An isoleucine on a strand of the target, a bacterial type II toxin-antitoxin system toxin of the RelE/ParE family, offered the starting nanobody both a hydrophobic side chain and an accessible backbone. The rest of the site spread along that strand and over neighboring helices and a loop.

Target sequence: MRPRHKYEVKIMPHATRSLKKLNRDRELLERIDREIQSLVENPRPQGCKKLRSSKHDNLYRLRVGDWRILYAIEDDKLIVLILEVVRRDSAYIDI

Starting nanobody sequence: QVQLQESGGGLVQAGGSLRLSCTASGRTFSIRTMGWFRQAPGKEREFVATVRTSDGSTDYADSVKGRFTISRDNAKNTVYLQMNSLKPEDTAVYYCAASLFNVGAYPESWFYWGQGTQVTVSS

Backbone model:
């Protein structure tokens, strides 16, 4: 069953710092923006992957080219939290 | 980098009007949202209004809805806040903000901030 509500997107401070460093790459920022905006309508799109964590059961990732968007879904609040944007080959991030 | 410069603050009597301006300069091609926040002494910075650069859509805090209007001049990378029917509780430092993404009321999602302009509404 797909959600019919729109989610609010919050970009958390660590992700804001990472994304600010990408301000020179217009095409990449536009692709990331489109992917983040798609989460407003559907926080679990095709191609998302639920991450395994002993601490949290609401963590997901999306791929954007060589990059990954790490995010959390709070369905009870209709909020998507953008936690980090990292290159695909980066070390595992333990949230 | 992006720099934001506010102007238009000042002292005004209750019931009056004031128009704030904010101009973005530098690497502005990626700005998707501009907006205004305010902070009164001893309080946290609070959301006032946003406008999207792509389609001009807007959003407002409930406390200012119907009294304040945000608008944008696409050619000048300038955002305006028209403040009507001002009340003493509108007294604050008003900050212009910009983000590389479509964002809402959460201040920490905003990438760039101006220095602030004081608005004082006397009774």
């Amino acid at each position: 069953m797909r959600p019919r509500h729109k989610y609010e997107v919050k970009i958390m401070p660590h992700a804001t710092r990472s994304l600010k460093k990408l301000n020179r790459d217009r095409e990449l920022l536009e692709r990331i923006d489109r992917e983040i905006q798609s989460l407003v309508e559907n926080p679990r799109p095709q191609g998302c992957k639920k991450l395994r964590s002993s601490k949290h059961d609401n963590l997901y990732r999306l791929r954007v080219g060589d990059w990954r968007i790490l995010y959390a879904i709070e369905d009870d609040k209709l909020i998507v939290l953008i936690l980090e944007v990292v290159r695909r080959d980066s070390a595992y991030i333990d949230i | 980098q992006v720099q934001l410069q506010e102007s238009g603050g000042g002292l005004v009597q209750a019931g009056g009007s004031l128009r704030l301006s904010c101009t973005a300069s530098g690497r502005t091609f990626s700005i998707r949202t501009m907006g205004w926040f305010r902070q009164a002494p001893g309080k946290e910075r609070e959301f006032v209004a946003t406008v999207r650069t792509s389609d001009g859509s807007t959003d407002y805090a409930d406390s200012v809805k119907g009294r304040f209007t945000i608008s944008r001049d696409n050619a000048k990378n300038t955002v305006y806040l028209q403040m009507n029917s001002l009340k003493p509780e509108d007294t604050a430092v008003y900050y212009c903000a910009a983000s590389l993404f479509n964002v809402g009321a959460y201040p920490e999602s905003w990438f760039y901030w101006g220095q602030g302009t004081q608005v004082t509404v006397s009774s």

All complex structures were predicted, and effects on binding were computed from them rather than measured. Residues were numbered sequentially along each chain, without an antibody numbering scheme. Each design applied swaps to the baseline, the best nanobody up to that point.

## Design 1: Y112P

In CDR3, Y112 lay against target K20 and hydrogen-bonded to target N23. With Y112P, the nanobody was predicted to bind far worse, and no reliable pose emerged. Proline lacks the aromatic ring and hydroxyl and also constrains the backbone, any of which could have mattered.

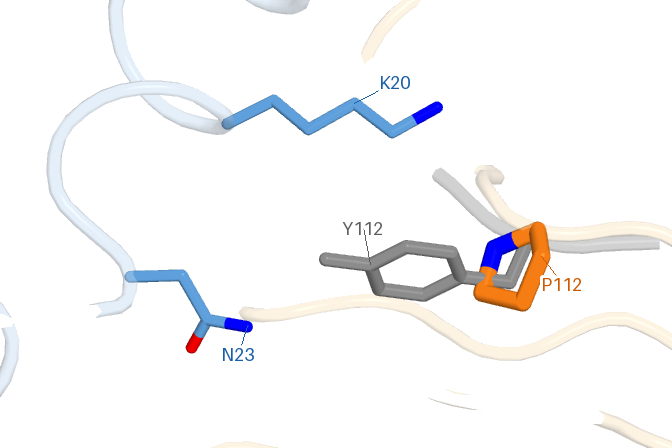
Y112P, overlaid on the earlier pose near target K20 and N23, with the old side chain gray, the new one orange and target residues blue. Throughout, dashed lines are the polar contacts of just the one model drawn; the text goes by what most predictions agree on, which may be fewer bonds.

## Design 2: Y106W

Y106W enlarged a CDR3 ring that rested on target K10 and M12. Predicted binding was essentially unchanged, and the swap was not kept. Tryptophan touched target E8, K10 and I79. Binder E108 gained a salt bridge to target K10 while binder R32 lost one to target E30, so gains and losses may have canceled.

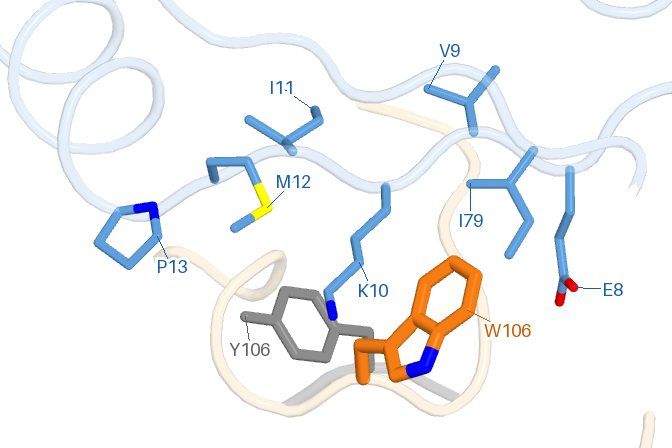
Y106W beside target E8, K10, M12 and I79.

## Design 3: T33I

T33I replaced a CDR1 threonine that had no persistent contact with the target. The design came out ahead in the prediction and became the baseline. Isoleucine made no persistent contact either, so the interface did not explain the gain. An effect on the nanobody's own loop packing was possible.

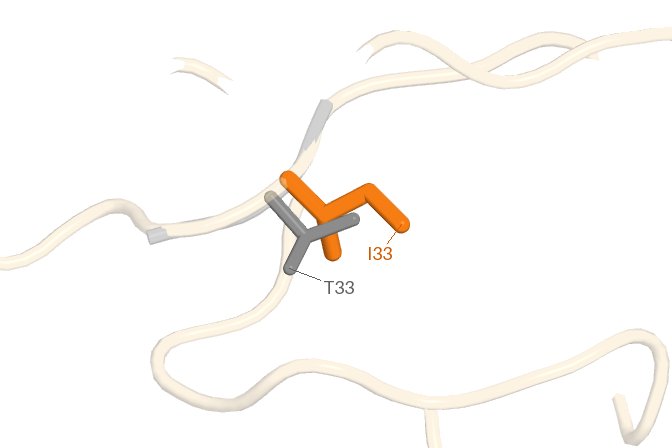
T33I, with no target residue near enough to be drawn.

## Design 4: L100R

L100R put a long, charged side chain in place of a CDR3 leucine that leaned on target N23. The variant was expected to be a much weaker binder and was discarded. Its pose was uncertain, but arginine may have been too long, or too costly to shield from water, in this position.

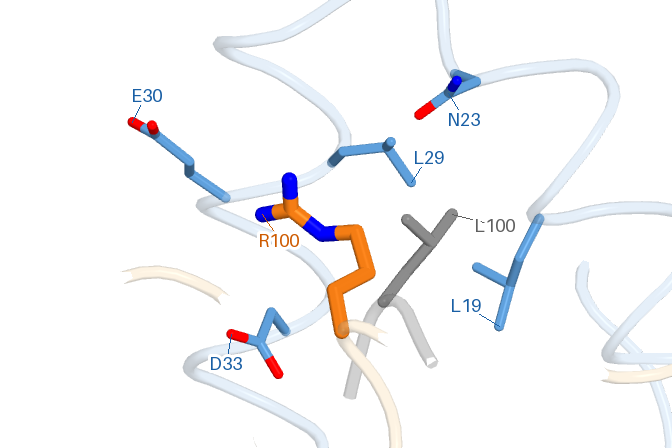
L100R among target L19, N23, L29, E30 and D33.

## Design 5: F101Q, F111E and Y112Q

These swaps made three CDR3 aromatics polar. F101 had nestled among target I11, L19, I32, D33 and I36. F111 had covered target I11, T16, L19 and K20, with a backbone hydrogen bond to K20, and Y112 had engaged target K20 and N23. The combination fell far behind in the prediction, with no dependable pose. Lost hydrophobic packing was the likely cause, although no single swap could be blamed.

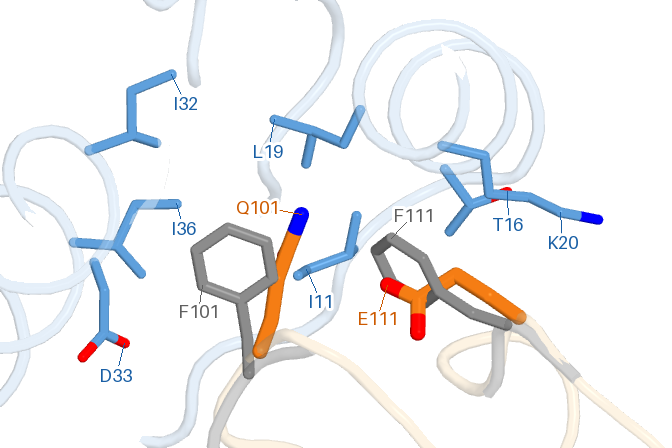
F101Q and F111E, overlaid on the earlier pose near target I11, T16, L19, K20, I32 and I36.

## Design 6: L100F

L100F placed an aromatic ring where leucine had met target N23. This was expected to reduce affinity, and leucine stayed. Phenylalanine reached target L29 as well as N23, but binder Q1 and S30 lost hydrogen bonds to the target K20 backbone and N23, respectively. Binder R32 also lost its salt bridge to target D33. The bulkier ring may have displaced neighboring contacts.

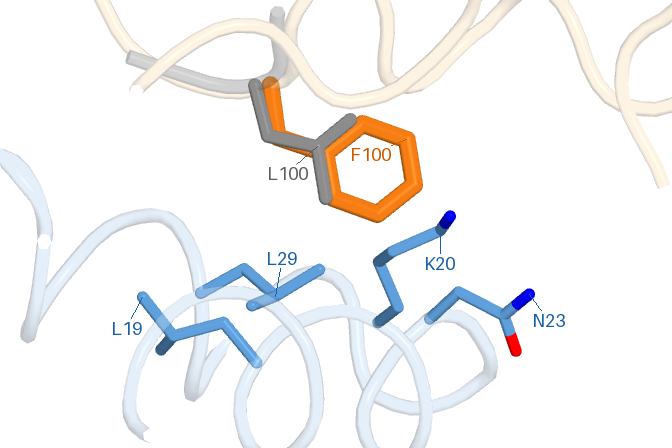
L100F near target L19, K20, N23 and L29.

## Design 7: F101M

F101M exchanged the ring seated among target I11, L19, I32, D33 and I36 for a flexible, nonpolar chain. The design was predicted to bind far better and took over as the baseline.

Methionine traded target I36 for L29 and kept the other contacts. Binder L100 now reached target L29, while binder R32 packed against target D33 and the backbone of binder N102 hydrogen-bonded to it. Binder V103 lost contact with target I11, and binder Y112 lost its hydrogen bond to target N23. Methionine probably fitted the hydrophobic patch more easily than a rigid ring, letting nearby residues settle against the helix.

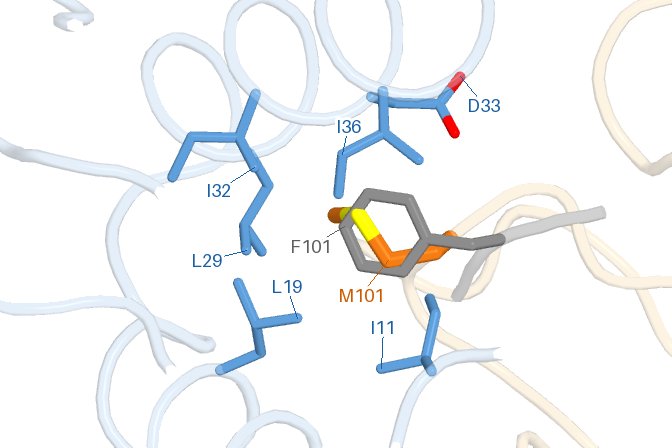
F101M among target I11, L19, L29, I32, D33 and I36.

## Design 8: N102Y

In CDR3, N102 lay against target D33 and Q37, bonding to both through backbone hydrogen bonds and to D33 through its side chain. N102Y left predicted affinity about the same and was not adopted. Tyrosine lost the side-chain bond but kept the packing and backbone bonds, which suggested that these mattered more than the amide.

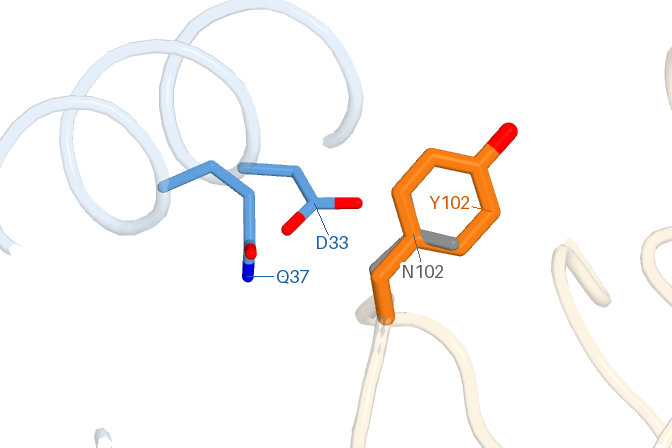
N102Y beside target D33 and Q37.

## Design 9: R32Y, L100F and F111D

Before these swaps, binder R32 touched target E30 and formed a salt bridge with target D33. Binder L100 contacted target N23 and L29, and binder F111 covered target T16, L19 and K20. The variant was predicted to bind much worse and had no trustworthy pose. Removing a salt bridge, repeating the unfavorable L100F and placing a carboxylate by target L19 could each have contributed.

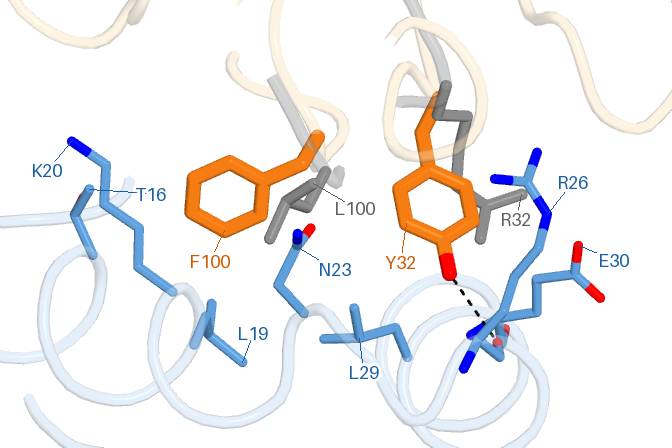
R32Y and L100F near target N23, R26, L29 and E30.

## Design 10: R27Q, S30N and R32K

These swaps all lay in CDR1. Binder R27 had contacted target N23 and R24, binder S30 had grazed target N23, R26 and L29, and binder R32 had touched target E30 and paired with D33. The design came out level in the prediction, so the baseline stood. Glutamine made no lasting contact, asparagine hydrogen-bonded to target R26, and lysine preserved the salt bridge to target D33. This edge of the interface appeared to accept alternative polar arrangements.

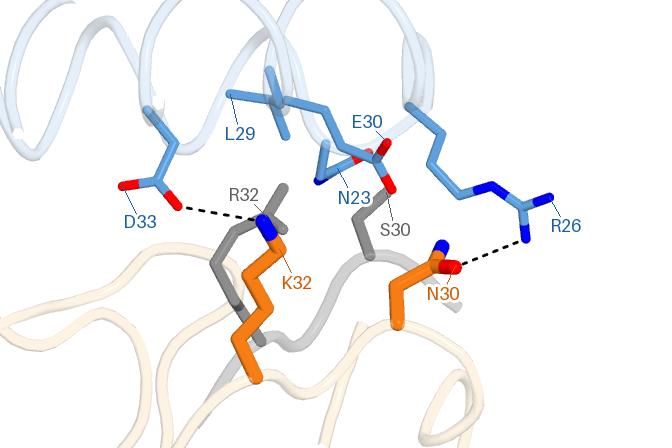
R32K and S30N near target N23, R26, L29, E30 and D33.

## Design 11: L100H, Y106F and F111H

In CDR3, L100 had touched target N23 and L29, Y106 had rested on target K10, and F111 had covered target T16, L19 and K20. Together, the swaps were expected to enhance affinity, and all three entered the baseline.

H100 kept leucine's contacts, and F106 lay along target E8, V9 and K10. H111 retained the packing and the backbone bond to target K20 while adding a hydrogen bond to the target T16 backbone. Binder V103 regained target I11. Histidine's compact, polar ring plausibly suited these partly polar surfaces, but the credit could not be divided among the swaps.

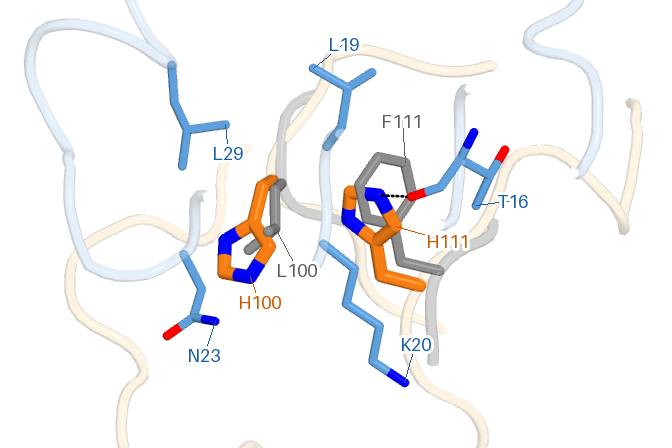
F111H and L100H near target T16, L19, K20, N23 and L29.

## Design 12: V103S

V103S substituted a small hydroxyl side chain for the CDR3 valine touching target I11. The result was expected to be a far weaker binder, and its pose was unresolved. Serine probably could not supply valine's nonpolar packing or its support for the loop's shape.

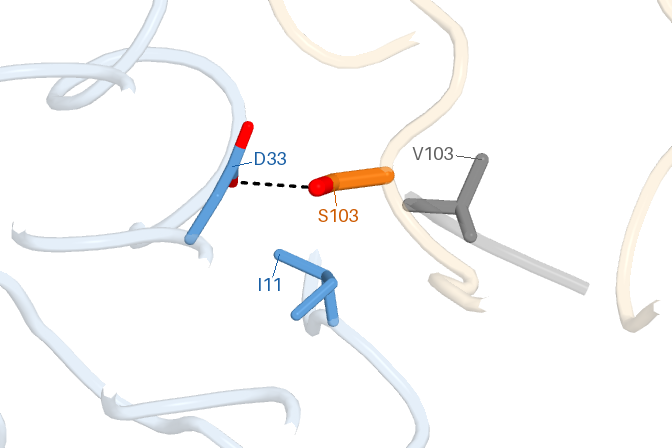
V103S near target I11 and D33.

## Design 13: F29K

F29K introduced a positive charge where a CDR1 ring had lain against target R26. Predicted binding hardly moved, and phenylalanine was retained. Lysine only brushed target R26, implying that the original contact contributed little.

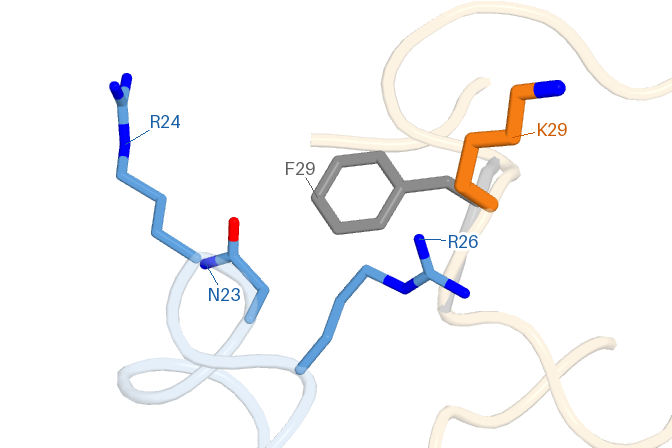
F29K near target N23, R24 and R26.

## Design 14: M101F, N102L and H111F

These swaps restored two starting phenylalanines and put leucine at position 102. Binder M101 had contacted target I11, L19, I32 and D33, binder N102 had bonded to target D33 and Q37, and binder H111 had bonded to the target T16 backbone. The design came out far behind in the prediction.

F101 additionally reached target L29 and I36, but the side-chain hydrogen bonds from positions 102 and 111 disappeared, as did CDR1 bonds to target N23. The result agreed with the earlier preference for methionine without isolating it.

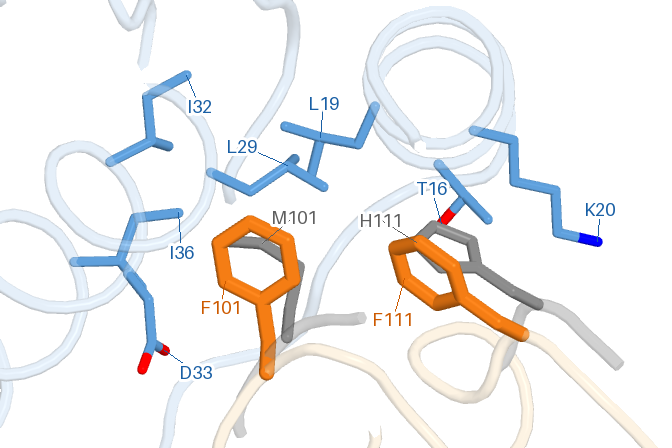
M101F and H111F near target T16, L19, K20, L29, I32, D33 and I36.

## Design 15: F106D, S109I and H111F

In the baseline's CDR3, F106 lay along target E8, V9 and K10, S109 hydrogen-bonded to the target I11 backbone, and H111 bonded to the target T16 backbone. Replacing all three was expected to reduce affinity sharply, and no credible pose was found. Aspartate may have been repelled by target E8, and neither isoleucine nor phenylalanine could form the original side-chain bonds. The individual effects remained unknown.

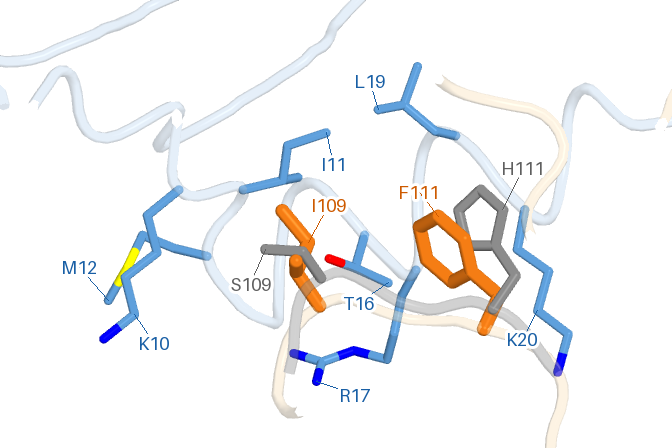
H111F and S109I, overlaid on the earlier pose near target K10, I11, T16, L19 and K20.

## Design 16: V103F

V103F enlarged the CDR3 side chain that touched target I11. The nanobody was predicted to bind far worse. It adopted a different pose, with phenylalanine against target I11, L29 and D33. Taken with V103S, this suggested that the position needed both nonpolar character and modest size.

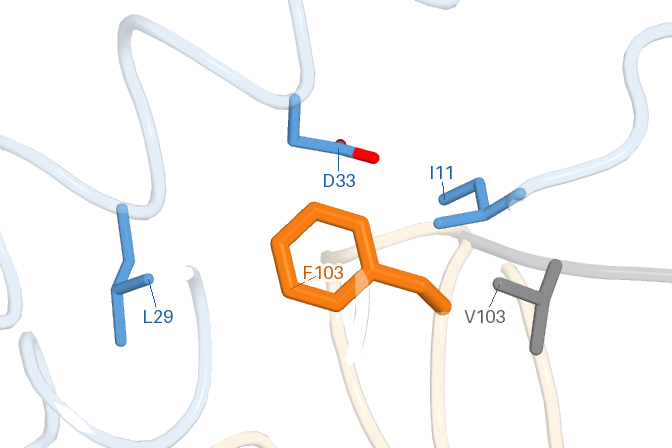
V103F among target I11, L29 and D33.

## Design 17: F106W

F106W widened the CDR3 ring lying along target E8, V9 and K10. The design finished about even in the prediction and was not carried forward. Tryptophan contacted only target K10. As with Y106W, a larger aromatic surface offered no evident advantage.

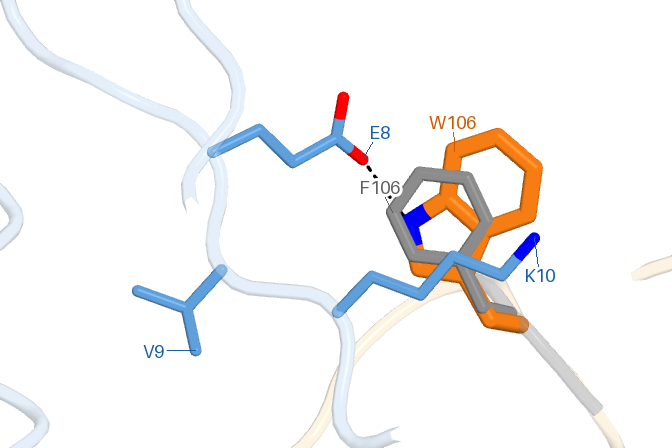
F106W beside target E8, V9 and K10.

## What the predictions favored

Design 11 was the best overall, carrying T33I, L100H, F101M, Y106F and F111H. It had a confidently modelled interface and was predicted to bind far better than the starting nanobody.

Final nanobody sequence: QVQLQESGGGLVQAGGSLRLSCTASGRTFSIRIMGWFRQAPGKEREFVATVRTSDGSTDYADSVKGRFTISRDNAKNTVYLQMNSLKPEDTAVYYCAASHMNVGAFPESWHYWGQGTQVTVSS

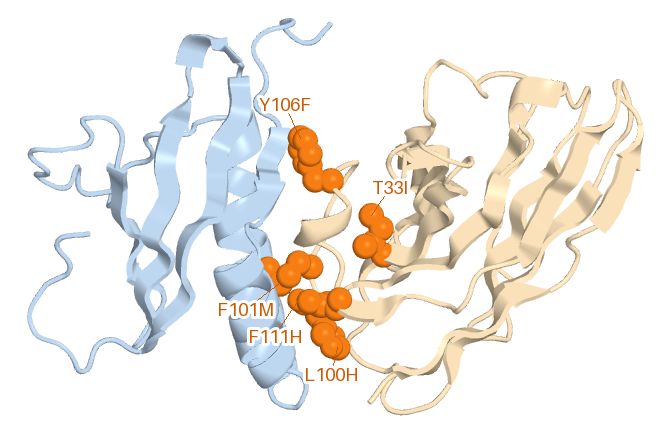
The final complex, with the target pale blue, the nanobody pale orange and side chains that differ from the start as orange spheres.

The predictions favored a close-fitting CDR3 on the hydrophobic patch around target I11, L19 and I32, with flexible methionine at binder position 101 and compact valine at 103. Around that core, they favored histidines at 100 and 111, though only as part of a combined change. Binder S109 and N102 supplied hydrogen bonds to the target I11 backbone and to target D33 and Q37, and binder Y112 covered target K20.

Binder position 106 accepted any of the aromatics tried beside target K10. In CDR1, a positive residue at 32 paired with target D33, isoleucine at 33 helped for unexplained reasons, and positions 27, 29 and 30 were permissive. The predictions disfavored arginine or phenylalanine at 100, serine or phenylalanine at 103, proline at 112, and combinations that replaced CDR3 rings with acidic or amide side chains. Fit appeared to matter more than added bulk.